# Reading a nanobody interface on a bacterial NifU domain protein

The starting design is a 119-residue nanobody (VHH) that lies across a helical face of its target and a neighboring loop. The target is a bacterial NIF system FeS cluster assembly NifU C-terminal domain-containing protein.

Target sequence: MEKKGIEQELSNKVEEIFSKVKPSLGGADVRLREIRQGVVMLKYYPPLSNPSACHVDRTLMSKEIIKEVLEEQLKKLIPDFKEVILLED

Starting nanobody: ELQLVESGGGLVQAGGSLTVSCAASGDISGILVMGWSRQAPGKERELVAEISSRGTINYADTVKGRFTISRDNAKNTLYLQMNSLKPEDTAMYYCAALRIVDYRLHWHWGQGTQVTVSG

Predicted complex (target, then binder):
Amino acid sequence: MEKKGIEQELSNKVEEIFSKVKPSLGGADVRLREIRQGVVMLKYYPPLSNPSACHVDRTLMSKEIIKEVLEEQLKKLIPDFKEVILLED
Amino acid sequence: ELQLVESGGGLVQAGGSLTVSCAASGDISGILVMGWSRQAPGKERELVAEISSRGTINYADTVKGRFTISRDNAKNTLYLQMNSLKPEDTAMYYCAALRIVDYRLHWHWGQGTQVTVSG
């Protein structure tokens, strides 16, 4: 269940951060699904297999390390931050 | 300004071993990830190995069990120990680091060191 107001404002800030970090994610992307009690749940989109579709550096961002990078970005923003969960579905 | 300098590349026989190094200097603050990528002639650059500031390590499937990444924090130096080398491992090996500065992520790359596996 999504609550309006404060949760929407936080969601907007989180998505703004994601737009700034997306170019550095080696072709991967994330989209916010839910923030609940310090847990940030994201839909994970792995890098595209078609290199001609965009020019990205495909070198250094496993899913596990993307999770850690995003945790470092978000821990200063999210109240009582606990973790990022990357959902593949 | 962060500087990354690779060394240790060279010619080695198939089945042999080689260690490449990456010395980090300058502004080393905010490094979240370091790692190795490689680019063979006519191919795209590909991930070889990475290590996070928390110590999380990931390897490409093609090198698992043969390559070992490690970091000496006292020397600010990243290592890649390459064992059981194959001609397919021939490539320019690049050190890379991801820094965070004011919520921005910046990739830094070294010049590369050539590894050539013969036989």

Every structure here is predicted, and every binding outcome is inferred from those models without measurement. Residues are numbered sequentially along each chain, not by an antibody scheme.

The binder's CDR1 rests against target I65, V69 and E72, while CDR2 runs from the target loop at L60 to the acidic E68, E71 and E72. CDR3 reaches target V21, S24 and Q73, and joins framework residues in contacting the loop. Each design below is made from the template, the best sequence so far, and compared with it.

## R54N

Problem: Binder R54 lies against target E68 and forms salt bridges with E71 and E72. What happens with asparagine there?

Solution: Predicted binding is weaker, and the template stays. The new pose is uncertain, but a short, neutral side chain probably cannot replace arginine's attraction to the acidic patch.

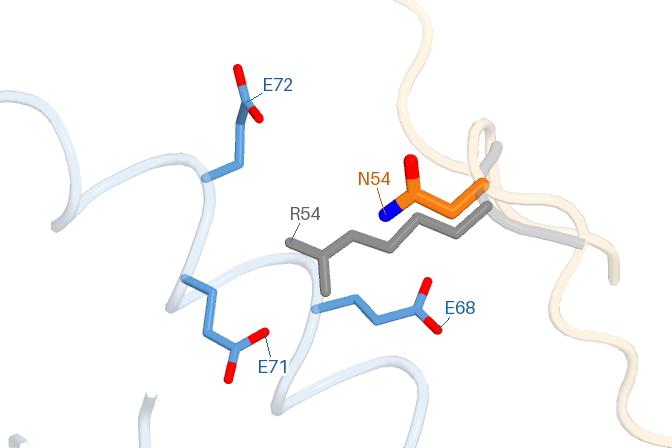
R54N beside target E68, E71 and E72, with the old side chain gray, the new one orange and target residues blue. Here and below, any dashes link polar atoms that lie close in one sampled model; the text follows the consensus of the predictions, so the two can differ.

## T56K

Problem: Binder T56 touches target I65 and hydrogen bonds to E68. How does lysine compare?

Solution: The swap is predicted to destabilize the complex and is dropped. Lysine leans on target E68 but loses the hydrogen bond and the I65 contact. Threonine's close fit seems to matter more than complementary charge.

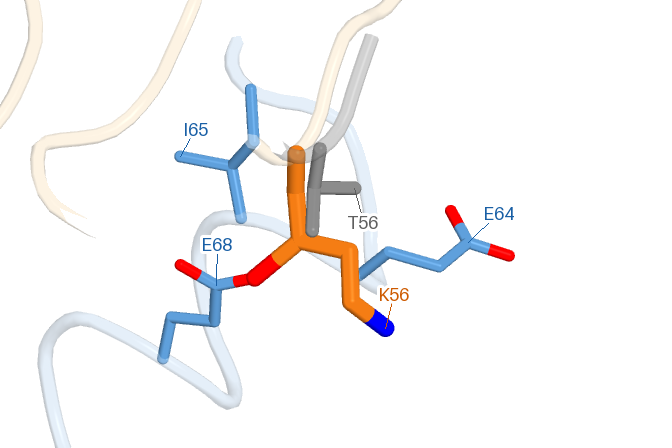
T56K with target E64, I65 and E68.

## R54Y+A96W

Problem: Tyrosine replaces binder R54, the partner of target E71 and E72, and tryptophan replaces binder A96, which grazes target L60. What follows?

Solution: Predicted binding is far weaker, so neither swap is kept. No reliable pose emerges. Lost charge pairing and crowding by tryptophan are both plausible causes, and this design cannot separate them.

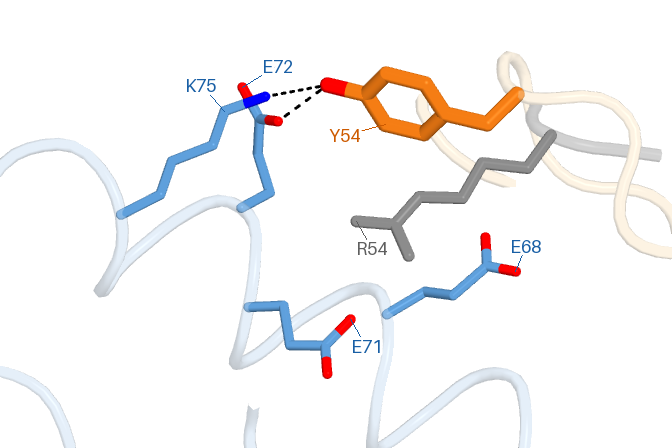
R54Y with target E68, E71, E72 and K75.

## R104L

Problem: Binder R104, in CDR3, has no consistent contact with the target. Does changing it to leucine matter?

Solution: Predicted binding is far stronger, and this design becomes the template. Leucine settles against target K20, while binder E50 gains contact with target M61 and binder L105 with target Q73. The swap probably removes repulsion between positive charges and gives lysine's hydrocarbon stem a nonpolar neighbor.

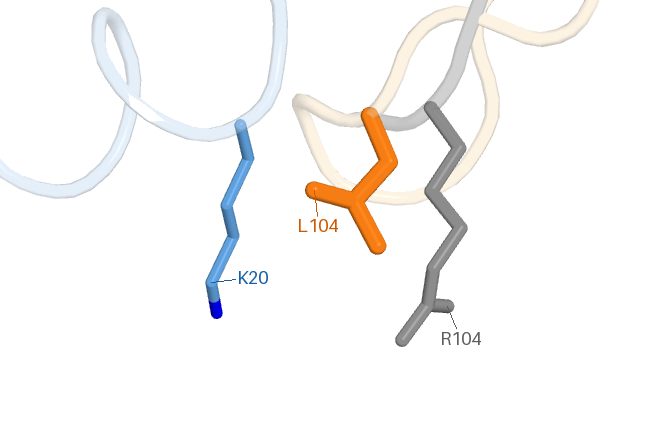
R104L next to target K20.

## N58T+L105I

Problem: Binder N58 touches target S62, and binder L105 contacts target V21, S24, V69 and Q73. What do threonine and isoleucine do in their places?

Solution: Together they are predicted to stabilize the complex, and both join R104L in the template. Threonine hydrogen bonds to target S62 and reaches M61, while isoleucine retains V21 and Q73. The pose shifts, bringing binder V33, R45 and L47 against target L60, D57 and V56, respectively, as binder E50 and S52 leave target I65. A closer fit to the loop may explain the gain, though neither swap can be credited alone.

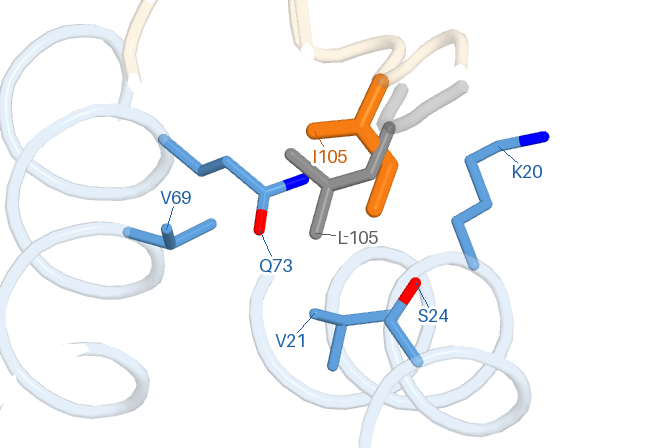
L105I among target K20, V21, S24, V69 and Q73.

## T58N+I100E

Problem: Binder T58, which contacts target M61 and hydrogen bonds to S62, returns to asparagine. Binder I100, resting on target E72 and Q73, becomes glutamate. How does the pair fare?

Solution: Predicted binding is weaker, and the template holds. Glutamate forms a salt bridge with target K76, but asparagine lacks the S62 hydrogen bond, and the binder shifts away from its recently gained loop contacts. The new charge pair apparently does not cover those losses.

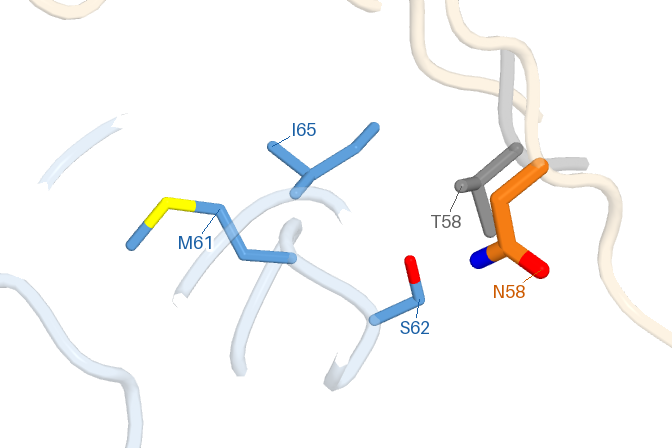
T58N with target M61, S62 and I65.

## L104R

Problem: In the current template, binder L104 only brushes target K20. What does arginine do in this setting?

Solution: It is predicted to destabilize the complex greatly, so leucine stays. Arginine finds no lasting partner, and binder R45 and L47 lose contacts with the target loop. Repulsion from target K20 is again a likely cause, since charges interact without touching.

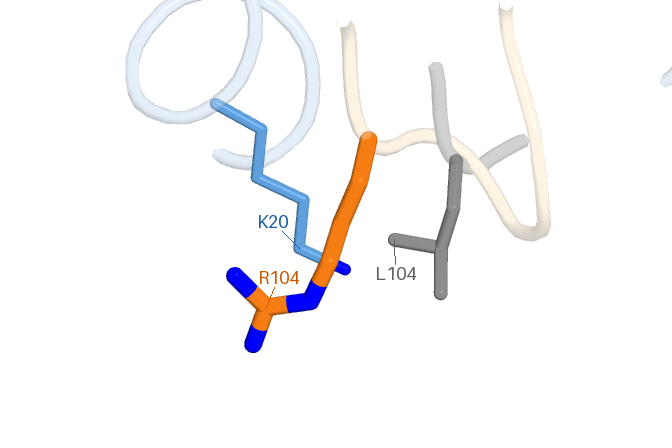
L104R next to target K20.

## Y59F

Problem: Binder Y59 makes glancing contact with target M61. What is the effect of phenylalanine, which lacks its hydroxyl?

Solution: Predicted binding is essentially unchanged, and the template keeps tyrosine. Phenylalanine meets target M61 just as lightly, suggesting that the hydroxyl contributes little.

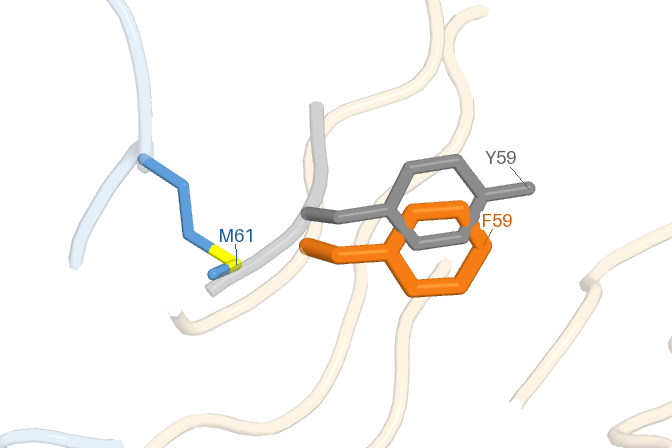
Y59F beside target M61.

## E50L+T56N

Problem: Binder E50 lies against target L60 and M61 and hydrogen bonds to the M61 backbone. Binder T56 contacts target I65 and bonds to E68. What if they become leucine and asparagine?

Solution: The design is set aside with far weaker predicted binding. Asparagine preserves threonine's contacts, and leucine still touches target L60 and M61, but the backbone bond is gone. The pose moves, and binder V33 loses target L60 and I65. The missing hydrogen bond is a reasonable suspect, although the swaps are not tested separately.

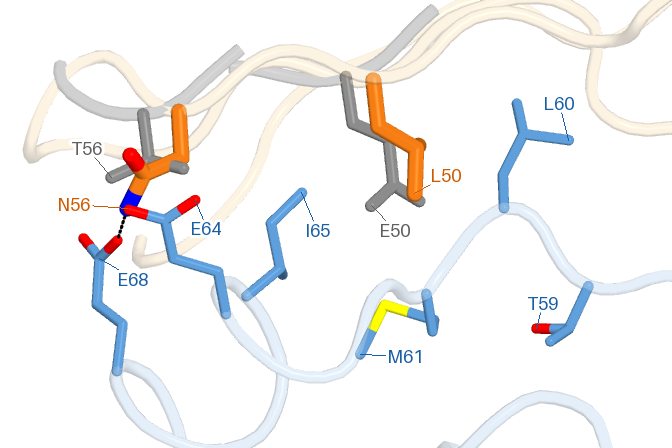
E50L+T56N with target T59, L60, M61, E64, I65 and E68.

## Y59N

Problem: Binder Y59, on the fringe of target M61, now gives way to the smaller asparagine. Does the ring matter?

Solution: Predicted binding stays about level, and the template is retained. Asparagine also skims target M61, while binder R45 trades contact with target D57 for V56. This binder position appears to carry little of the interface.

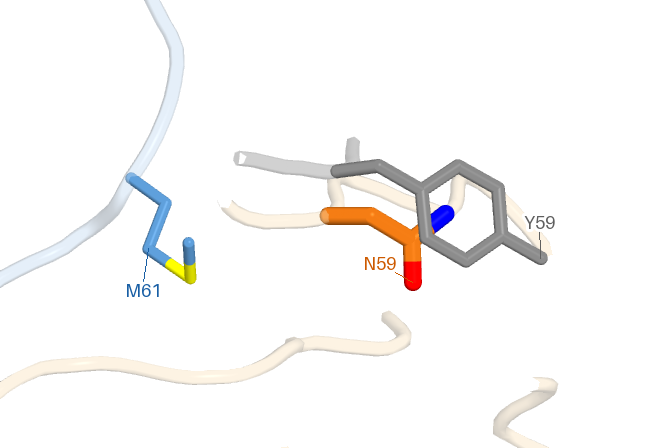
Y59N beside target M61.

## E50D+R54S

Problem: Binder E50 bonds to the backbone of target M61, and binder R54 pairs with target E71 and E72. How do aspartate and serine compare?

Solution: The pair is predicted to destabilize the complex severely and is discarded. The pose is too uncertain to assign contacts. Aspartate may fall short of the backbone, and serine cannot form a salt bridge, so either could contribute.

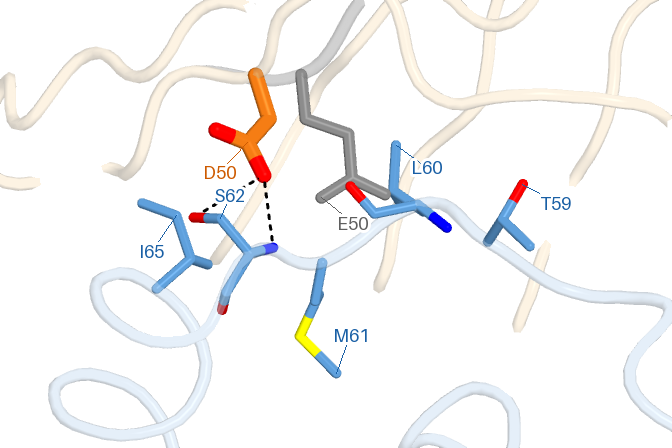
E50D with target T59, L60, M61, S62 and I65.

## Y103F+L104F

Problem: Binder Y103 sits against target I17, K76 and L77, with its backbone bonded to Q73. Binder L104 grazes target K20. What happens when both become phenylalanine?

Solution: Predicted binding is about the same, and the template stands. Binder F103 keeps target I17, L77 and the Q73 bond, exchanging K76 for K13. Binder F104 spreads over target E16, I17 and K20. Both sites seem to accept a nonpolar ring, but broader contact brings no evident gain.

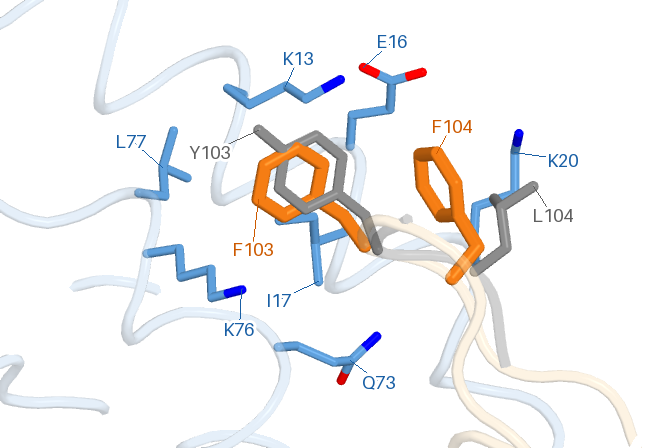
Y103F+L104F with target K13, E16, I17, K20, Q73, K76 and L77.

## E50M+I105Y

Problem: Methionine replaces binder E50, which bonds to the target M61 backbone. Tyrosine replaces binder I105, which touches target V21 and Q73. How does the complex respond?

Solution: Predicted binding is much weaker, and neither swap carries forward. Methionine adds contact with target I65 and tyrosine with target V69. However, the backbone bond disappears, and binder V33, R45 and L47 lose loop contacts. The cost may come from that lost bond, from tyrosine's bulk, or from both.

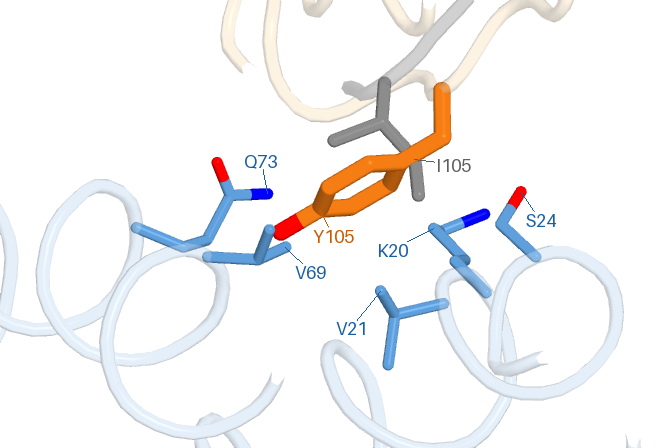
I105Y among target K20, V21, S24, V69 and Q73.

## Y103V+W107L

Problem: Binder Y103 covers target I17, K76 and L77. Binder W107 lies against target R58 and L60 and hydrogen bonds to S24 and the R58 backbone. What do valine and leucine do here?

Solution: The design is predicted to destabilize the complex sharply, so both aromatics remain. In a shifted pose, valine only skims target K20 and Q73, and leucine meets target T59 without tryptophan's hydrogen bonds. The smaller side chains probably cannot span the same surfaces.

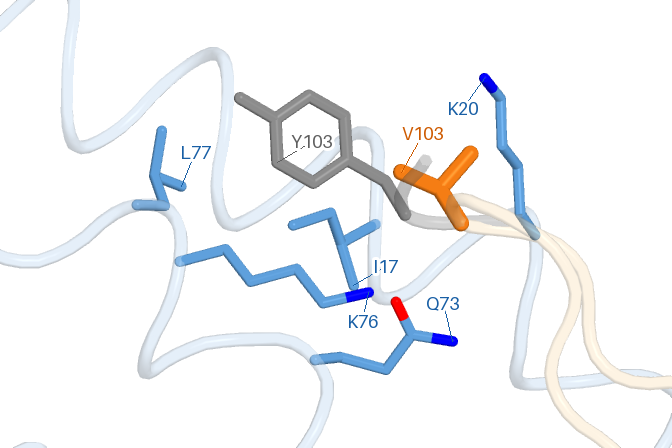
Y103V with target I17, K20, Q73, K76 and L77.

## I100D

Problem: Binder I100 rests on target E72 and Q73. What does aspartate do there?

Solution: Predicted binding is weaker, and isoleucine stays. Aspartate hydrogen bonds to target Q73 and forms a salt bridge with K76, yet the pose shifts and contacts with the target loop are lost. This echoes the design containing I100E. An acid here may be costly to strip of water, especially near target E72.

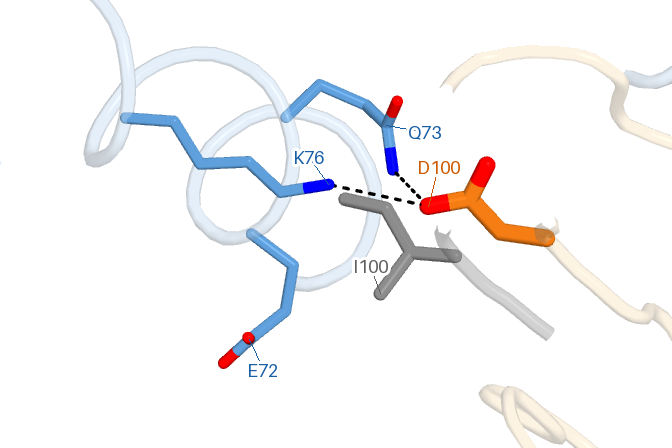
I100D with target E72, Q73 and K76.

## L32V+I105T

Problem: Binder L32 contacts target V69 and E72, and binder I105 contacts target V21 and Q73. How do valine and threonine fare?

Solution: Far weaker predicted binding leaves the template in place. Valine keeps only target V69, and threonine touches target V21 and S24 but loses Q73. The binder shifts and gives up loop contacts. Reduced nonpolar bulk against the helices is a plausible cause, with each swap's share unknown.

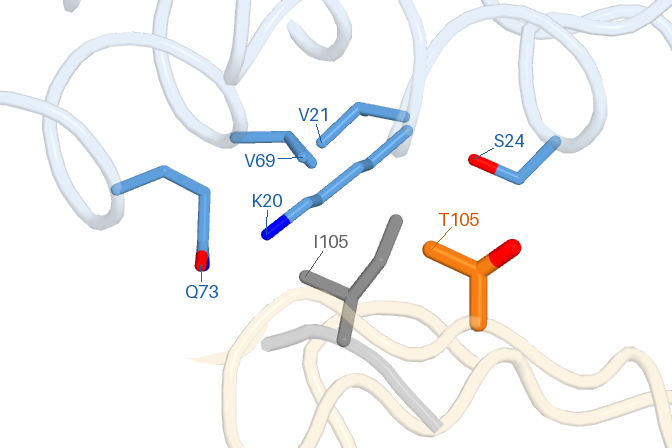
I105T among target K20, V21, S24, V69 and Q73.

## W107L

Problem: Binder W107 links target S24 with R58 and L60 in the target loop. What does leucine do when binder Y103 is left alone?

Solution: This swap by itself is predicted to destabilize the complex greatly, and it is not kept. Leucine touches target L60, but the hydrogen bonds vanish and the pose moves. Tryptophan's broad ring and polar contacts likely help hold the binder across both helix and loop.

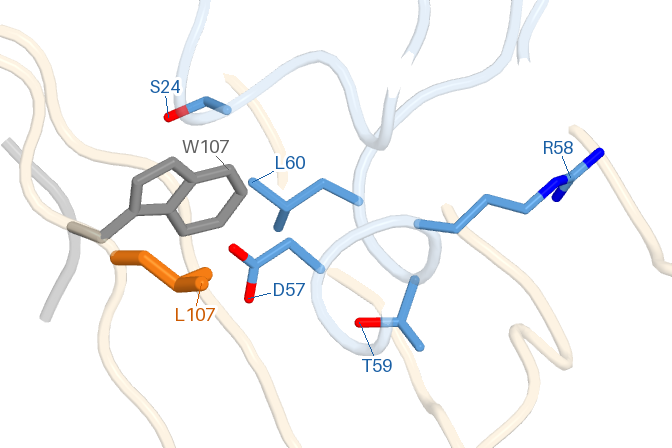
W107L with target S24, D57, R58, T59 and L60.

## R104L+N58T+L105I

The best design of the series carries R104L+N58T+L105I. Its predicted binding is far stronger than that of the start, and its interface is modelled with confidence.

Final nanobody: ELQLVESGGGLVQAGGSLTVSCAASGDISGILVMGWSRQAPGKERELVAEISSRGTITYADTVKGRFTISRDNAKNTLYLQMNSLKPEDTAMYYCAALRIVDYLIHWHWGQGTQVTVSG

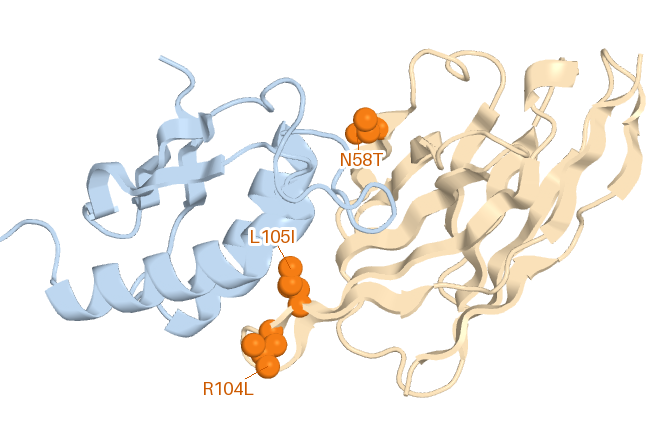
The whole final complex, with the target pale blue, the binder pale orange and the side chains changed by R104L+N58T+L105I as orange spheres.

## What this target wants from a binder

In CDR3, the predictions favor nonpolar and aromatic side chains. Single swaps support tryptophan at binder position 107, isoleucine over an acid at 100, and leucine over arginine at 104, beside target K20. Paired swaps suggest a ring at binder position 103, tolerance for phenylalanine at 104, isoleucine at 105 and, in CDR1, leucine at 32.

In CDR2, they favor well-placed polar groups: binder R54 facing target E71 and E72, and binder T56 bonded to target E68. Less directly, they support binder E50 reaching the target M61 backbone and binder T58 bonded to target S62. Binder position 59 tolerates both replacements tried.

The models argue against arginine near target K20, acids at binder position 100 and small side chains in place of the CDR3 aromatics. They also caution against adding a local contact at the expense of the target loop from V56 to S62, where many designs with weaker predicted binding lose contacts.